The target is an endonuclease/exonuclease/phosphatase family protein from Planctomycetota.

Target sequence: MRFRLMTYNIHKAIGVDRKFAPERIVAVLEEHDADIVLLQEVDRGHPRSDHLDLASYLGRELKYHYRAVGMNVVMKTGRYGNATLSRFPIGRQRNIDLTIGGRKRRGAQHTRIHLTDAARRHYYLDVFNVHLSLLAGLRRTQVQRLLTCPDMAALDESDACVVAGDTNDWRGLLRRQLAPAGFSCATTRRPGSKWAIRSYPSFAPTGGLDRVFCRGPLQRLSAHAGRSRVARVASDHLPVIVDFEIEPHRAADHDP

Starting minibinder sequence: RLYIFEFEVDPEEFGIKDENLEAYLIVFIYIDDDDDNYLRYFLVKFYNKKTGKYKYRRLFDEL

Predicted starting complex, target first:
């Protein structure tokens, strides 16, 4: 089965021109038509975003019927965090706290997505939507916590699994940390390259901060950054898109 | 080619909870045609809105 996954730090729908314009995020999502969308910096109820619940707004505008929301940052006047939008049912969902000490609040959102192909075969995809810290030492701790959490510990190498989002990994250090756990980076510029697709800043991409790591019966078919005129303005990050092929699972081996 | 970027970041990334402080990440990236990113150098600039003073910190391998 083939499916499309996107990761996109939407910067509260505030563009590089400092304008709140959620319709530009709709345009970018519509342009790529992904089956699964991993969003970071998603506002809910904050005045800077006209008190909008962005995850609900985007889900309705683009008919993503299945949504998981993790509002891990609490402010005086609102919240923000991660959201996963899906065209396929979300069975299990949990927000994993990645906050280190008194530092900025960070999180991962685990979702189990039930994929069904045209032949009515069933596939389970475990997705960890992340927004990691700026400092490499904190990211190393956050990824270790993620790899040892109950949600990840319940999985093995036969389970299709994705760790993806805004990694803030300016130096590309996470690939080596994730490799012993069986993950490879799907967001390299070419298959087998060590160089990540550049996604930040959107107007002059020089950093590969937005990454997709995969494990299990997943094959990358393609990966690219969305570089349309709207995408260069709508957020300070570009969306990163991966087309995957997922192999059939034995349903008896993967009980919920 | 050498790129120099300045990005506003949350002071809480550095454990700072002072509403008078702003933080800016300064990134130096060398990119050539044969190798994408082979030199990265990072600073953080702290600006105090009350005093108008700046402080710089080298991040070395911290990012």
């Amino acid at each position: 089965m083939r499916f499309r996954l996107m990761t996109y730090n939407i910067h509260k729908a505030i563009g590089v021109d400092r304008k709140f314009a959620p319709e530009r995020i709709v345009a970018v999502l519509e342009e790529h038509d992904a089956d699964i969308v991993l969003l970071q910096e998603v506002d809910r109820g904050h005045p800077r975003s006209d008190h909008l619940d962005l995850a609900s707004y985007l889900g309705r505008e683009l008919k993503y019927h299945y949504r998981a929301v993790g509002m891990n940052v609490v402010m005086k006047t609102g919240r923000y965090g991660n959201a996963t939008l899906s065209r396929f049912p979300i069975g299990r969902q949990r927000n994993i706290d990645l906050t280190i000490g008194g530092r900025k609040r960070r999180g991962a959102q685990h979702t189990r997505i039930h994929l069904t192909d045209a032949a009515r075969r069933h596939y389970y995809l475990d997705v960890f939507n992340v927004h990691l810290s700026l400092l490499a030492g904190l990211r190393r701790t956050q990824v270790q916590r993620l790899l040892t959490c109950p949600d990840m510990a319940a999985l093995d190498e036969s389970d299709a699994c994705v760790v993806a989002g805004d990694t803030n990994d300016w130096r590309g250090l996470l690939r080596r940390q994730l490799a012993p756990a069986g993950f490879s980076c799907a967001t390299t510029r070419r298959p087998g390259s060590k160089w990540a697709i550049r996604s930040y800043p959107s107007f002059a991409p020089t950093g590969g901060l937005d990454r997709v790591f995969c494990r299990g019966p997943l094959q990358r078919l393609s990966a690219h950054a969305g570089r349309s005129r709207v995408a260069r303005v709508a957020s300070d990050h570009l969306p990163v898109i991966v087309d995957f092929e997922i192999e059939p699972h034995r349903a008896a081996d993967h009980d919920p | 080619r050498l790129y120099i970027f300045e990005f506003e970041v949350d002071p809480e990334e550095f454990g700072i909870k002072d509403e008078n402080l702003e933080a800016y990440l300064i990134v130096f990236i060398y990119i050539d045609d044969d190798d994408d990113n082979y030199l990265r150098y990072f600073l953080v600039k702290f600006y105090n809105k009350k005093t108008g003073k700046y402080k710089y910190r080298r991040l070395f391998d911290e990012l």

Every structure and outcome here is a computed prediction, and none is a laboratory measurement.

Does the variant with E12L, D36N and N37H hold the target more tightly than the starting design? Seemingly yes; its predicted grip is far stronger. Binder H37 lies against target R198 and T206 and hydrogen bonds to the latter. N36 trades salt bridges with target R189 and R198 for contact with W195, while binder D35 takes over the R198 bridge. L12 keeps the backbone hydrogen bond to target K104. The added packing may explain the gain, though no replacement is tested alone. This becomes the template, the best design so far, on which further changes are made.

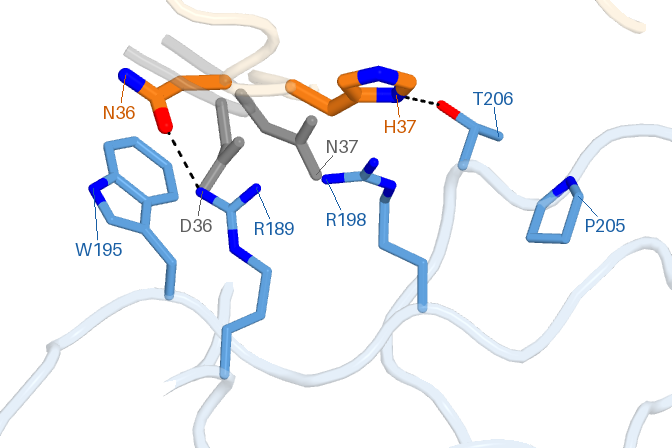
N37H and D36N near target R189, W195, R198 and T206, with old side chains gray, new ones orange and target residues blue. Each close-up shows one of several predicted models, with close polar atoms joined by dashes; the description keeps to bonds found in a majority of the models.

How does the variant with L39P and R40I compare with the template in affinity? It is predicted to outperform it, and both replacements carry forward. Binder L39 rests on target W170 and R171, whereas proline only grazes W170, and position 40 has no stable contact either way. Elsewhere, binder F5 picks up target P201. These contacts do not readily explain the improvement.

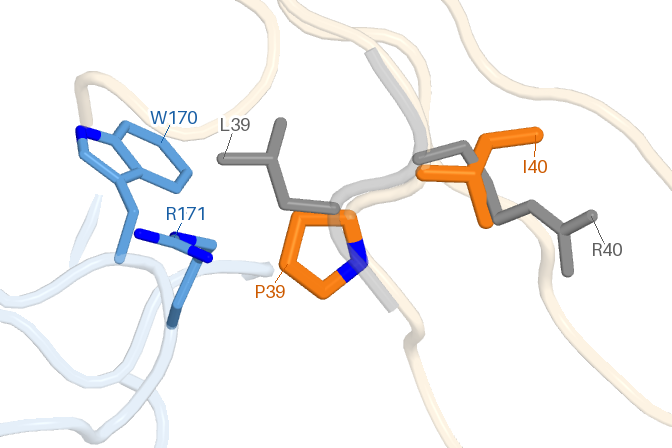
L39P and R40I beside target W170 and R171.

How do H37R, D61K and E62L change affinity? They probably lower it sharply, so the template stays. In the template, H37 hydrogen bonds to target T206, while D61 and E62 make backbone hydrogen bonds with target R171 and A136. The variant cannot be placed reliably, leaving its contacts unknown. Repulsion between the new positive charges and target R198 and R171 is one plausible cause.

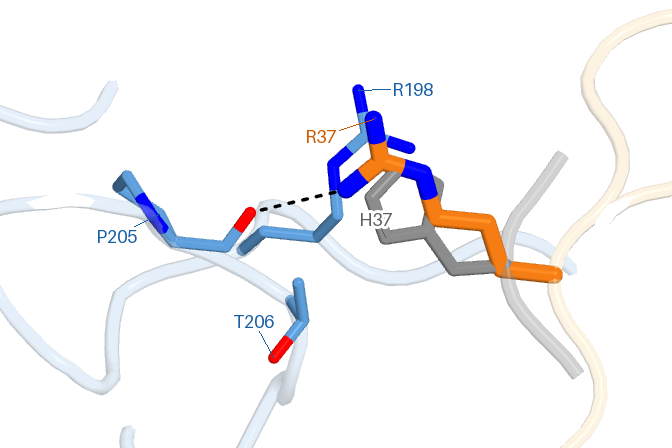
H37R with target R198, P205 and T206.

Should the combination of E13F, H37L and L63F count as a gain in binding? No, it is predicted to lose a great deal and is set aside. Binder E13 forms a salt bridge with target R106 and hydrogen bonds to the backbone of L134. A phenylalanine side chain can do neither, nor can leucine reproduce histidine's hydrogen bonding. Losing these polar links may matter, but the variant's position is uncertain.

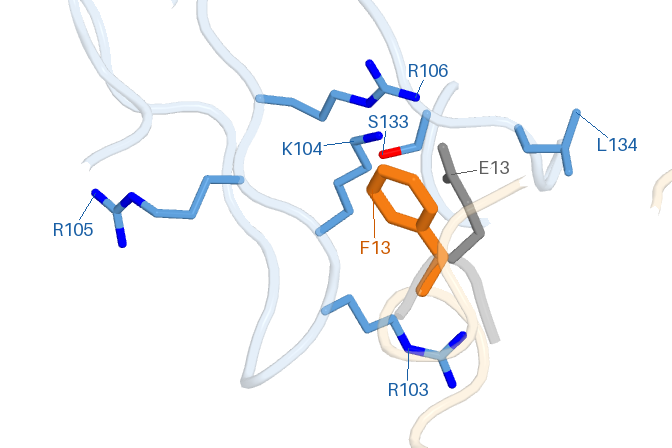
E13F laid onto the earlier design's pose, near target R103, K104, R106 and L134.

Would you agree that Y3W, I29L and F42I make a better binder? The prediction disagrees: binding is far worse, and the template stands. W3 reaches target A204 and L29 still meets T206, but I42 loses the phenylalanine's hold on target W170 and R171. Binder V27 also leaves W170. An aromatic ring suits both tryptophan and arginine as a neighbor, making its removal a reasonable suspect.

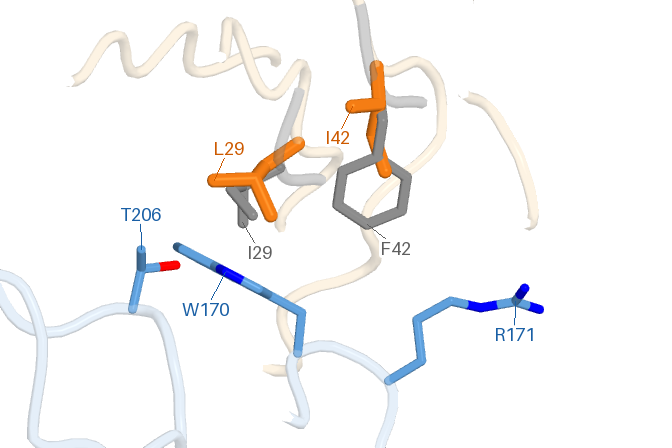
I29L and F42I with target W170, R171 and T206.

How do E13D, F14L and I29V affect the thermodynamic favorability of binding? It goes down steeply in the prediction, so none is kept. Each side chain shrinks. D13 forms salt bridges with target K104 and R106 but lacks the hydrogen bond to the L134 backbone. L14 keeps target L135 and loses L134, and V29 only brushes T206. Preserving charge and hydrophobicity may be insufficient when reach is lost.

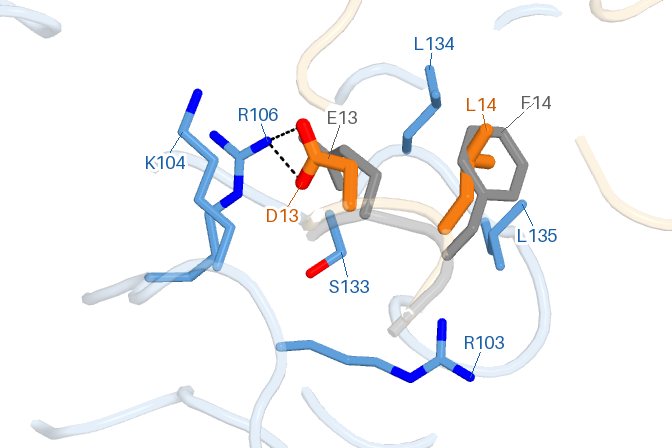
E13D and F14L near target K104, R106, L134 and L135.

Do G15Q, N36D and H37Y give the binder a tighter hold? Seemingly not; the modelled grip loosens greatly, and the step is dropped. Q15 gains a hydrogen bond to target R103, and D36 swaps W195 packing for a salt bridge with target R189. Y37 still covers target R198 and T206 but makes no hydrogen bond, and binder D35 loses its R198 bridge. The new polar contacts apparently fail to repay these losses.

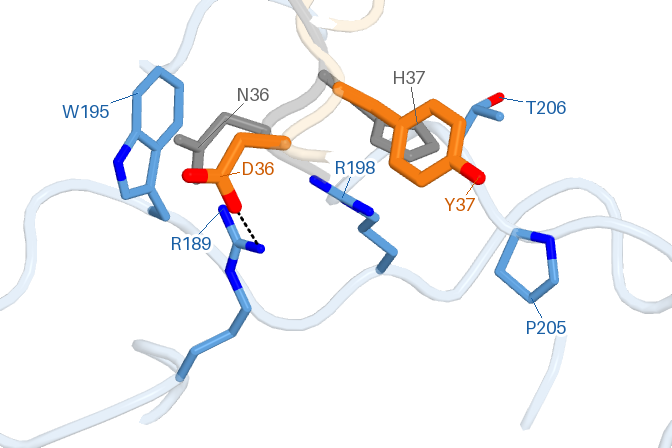
H37Y and N36D beside target R189, W195, R198 and T206.

How does affinity with F5I, K17D and L63M compare with the template's? It is predicted to be higher, and this variant becomes the template. Binder position 5 moves from target P201 to W170. M63 keeps target L134, adds W170 and shifts its backbone hydrogen bond from R171 to R139. D17 gives up target G102, while binder Y3 gains T206. Fuller hydrophobic cover of the tryptophan is a likely explanation, though the replacements cannot be judged separately.

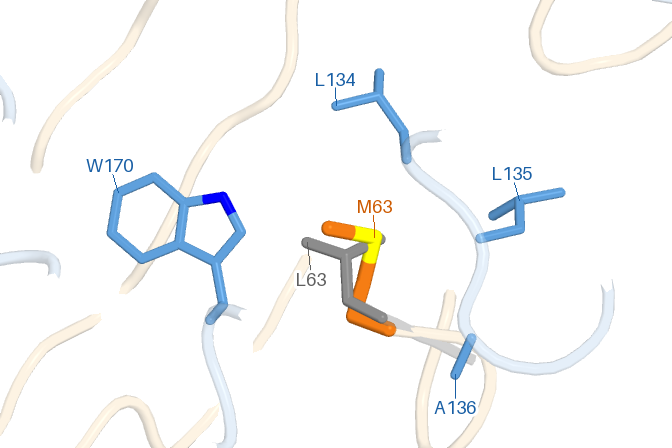
L63M among target L134, L135, A136 and W170.

What do D10E, V27K and D35E do to affinity? They probably reduce it greatly, and the template is retained. The variant has no trustworthy pose. Both glutamates preserve the charge of aspartates that pair with target K104 and R198, although their length could disturb the geometry. V27K is chemically more drastic, putting a charge where valine sits against target W170.

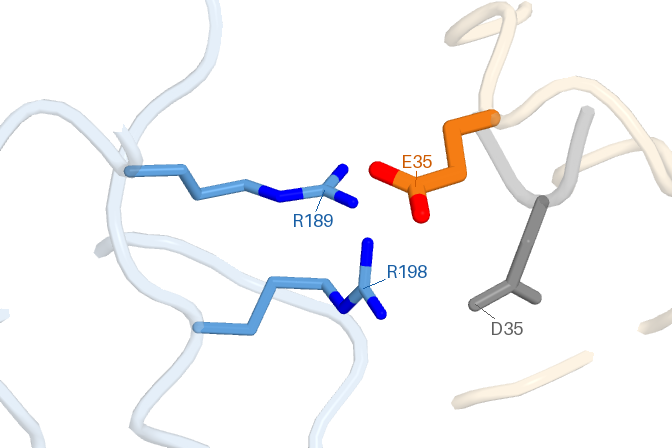
D35E laid onto the earlier design's pose, with target R189 and R198.

Is the design with F7L, V27E and E62R a gain-of-binding variant? No, it shows a large predicted loss and is discarded. Binder F7 and V27 both contact target W170 in the template, and E62 pairs its backbone with target A136. The new contacts cannot be assigned. Either charge at position 27 has now accompanied a steep decline, suggesting a nonpolar preference, though other replacements confound both steps.

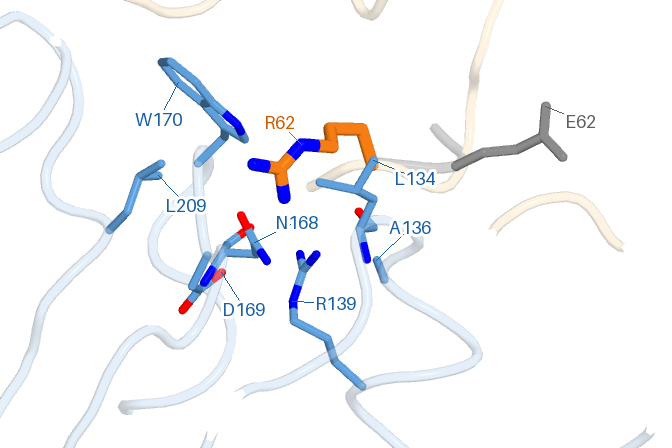
E62R laid onto the earlier design's pose, near target L134, A136, R139 and W170.

Suppose someone claims that I5Y and F14N improve binding: should you agree? No, computed binding is far worse, with no dependable placement, and neither is adopted. Tyrosine may be too bulky where I5 meets target W170, while small, polar asparagine is a poor substitute for the ring lying against target L135. Either could be responsible.

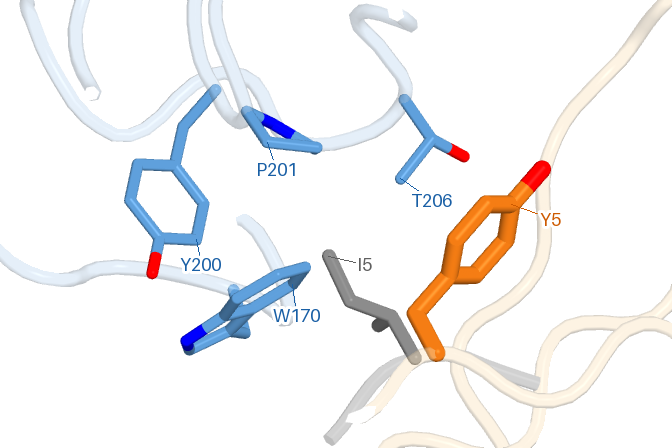
I5Y with target W170, Y200, P201 and T206.

What happens to the favorability of binding with I29V, Y38L and E62Q? It is predicted to be about the same, so the template stays. V29 only skims target T206, and L38 loses W195. Q62 preserves the hydrogen bond to target A136, which uses backbone atoms and needs no charge. Binder N36 gains a hydrogen bond to target R189. The lost packing may be minor, or offset by that bond.

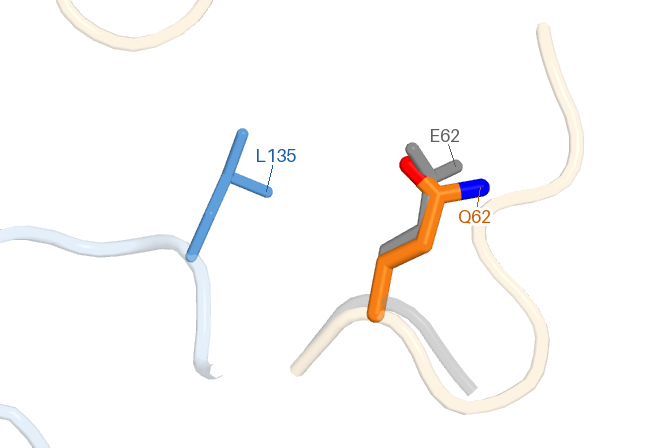
E62Q beside target L135.

Does the binder hold on more firmly with P39D and F42S? Seemingly not; its predicted grip is far weaker, and both are left behind. Neither new residue keeps a stable contact, whereas F42 lies on target W170 and R171. Binder I29 and I40 reach W170, but E13 and H37 lose hydrogen bonds to the target. As with F42I, removing the ring accompanies a large loss, hinting that other hydrophobic contacts cannot easily replace it.

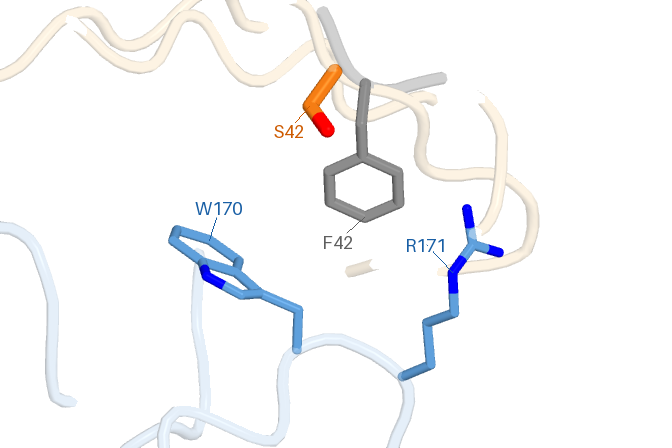
F42S next to target W170 and R171.

Where does the variant with F7D, Y38E and E62L stand against the template? Its predicted affinity falls short, so it is not kept. D7 hydrogen bonds to target Y200 but abandons W170 and approaches target D236, a like charge that probably repels it. E38 loses target W195, and L62 loses the backbone bond to A136. Any of these could contribute.

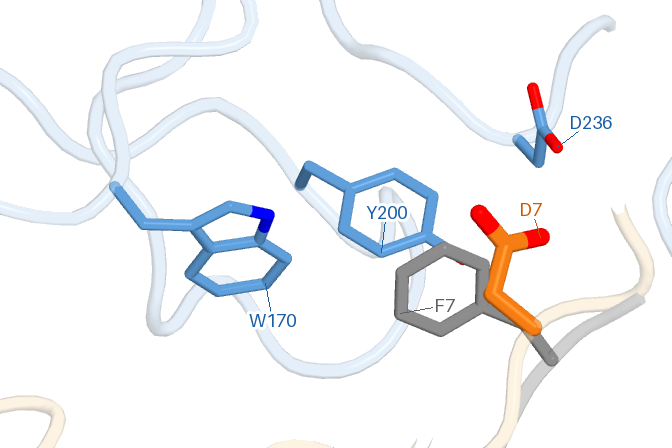
F7D near target W170, Y200 and D236.

How does affinity respond to Y3L, I5F and F14Y? It probably falls a long way, leaving the template in place. L3 loses target T206, and F5 lies on P201 and T206 instead of W170. Binder M63 also loses W170, while Y14 retains target L135. This undoes contacts gained in the step containing F5I, which fits the idea that covering the tryptophan helps.

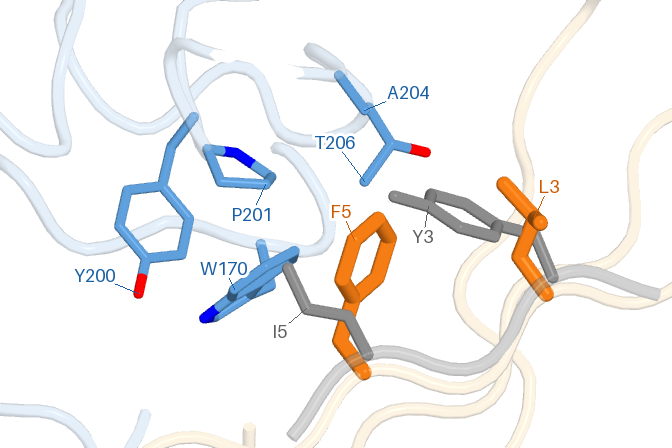
I5F and Y3L with target W170, P201, A204 and T206.

Should L25Y, N36L and D61W be considered a gain in binding? No, a large loss is predicted, and they are rejected. In the template, L25 lightly touches target W170, N36 meets W195, and D61 makes a backbone hydrogen bond with R171. The large new rings might crowd this region, but the variant's placement is too uncertain to establish a cause.

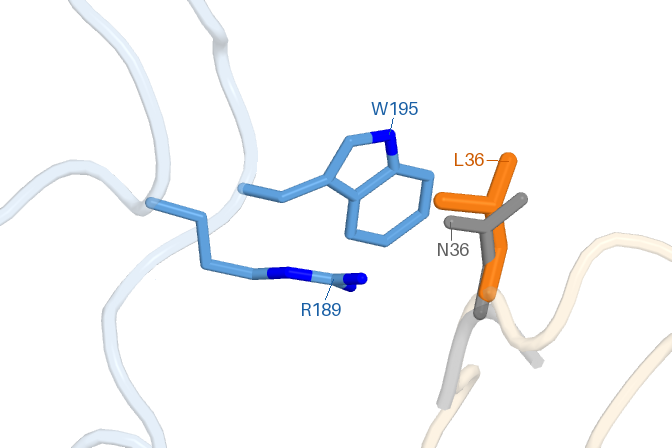
N36L laid onto the earlier design's pose, beside target R189 and W195.

The best design overall carries F5I, E12L, K17D, D36N, N37H, L39P, R40I and L63M. It is predicted to bind far better than the start, with a confidently modelled interface.

Final sequence: RLYIIEFEVDPLEFGIDDENLEAYLIVFIYIDDDDNHYPIYFLVKFYNKKTGKYKYRRLFDEM

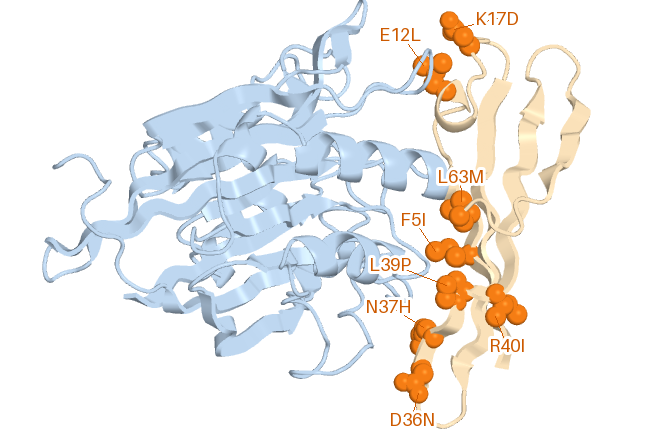
The whole final complex, with the target pale blue, the binder pale orange and side chains that differ from the start as orange spheres.

Because every step combines replacements, preferences at single positions remain inferences. The predictions favor hydrophobic cover for target W170: aliphatic side chains at binder positions 5 and 27, phenylalanines at 7 and 42, and methionine at 63. Binder V9 and F14 supply further nonpolar contact with target L134 and L135.

They also favor acidic partners for the target's basic loops, with binder D10 meeting K104, E13 meeting R106 and D35 meeting R198. Glutamate at 13 reaches the target's L134 backbone, and histidine at 37 combines packing with a hydrogen bond to target T206. Binder positions 29, 38 and 62 appear to tolerate some change.

The predictions argue against charges at binder positions 7 and 27, extra positive charge near the target's arginines, removing the rings at 14 and 42, and giving up the side-chain hydrogen bonds of E13 and H37.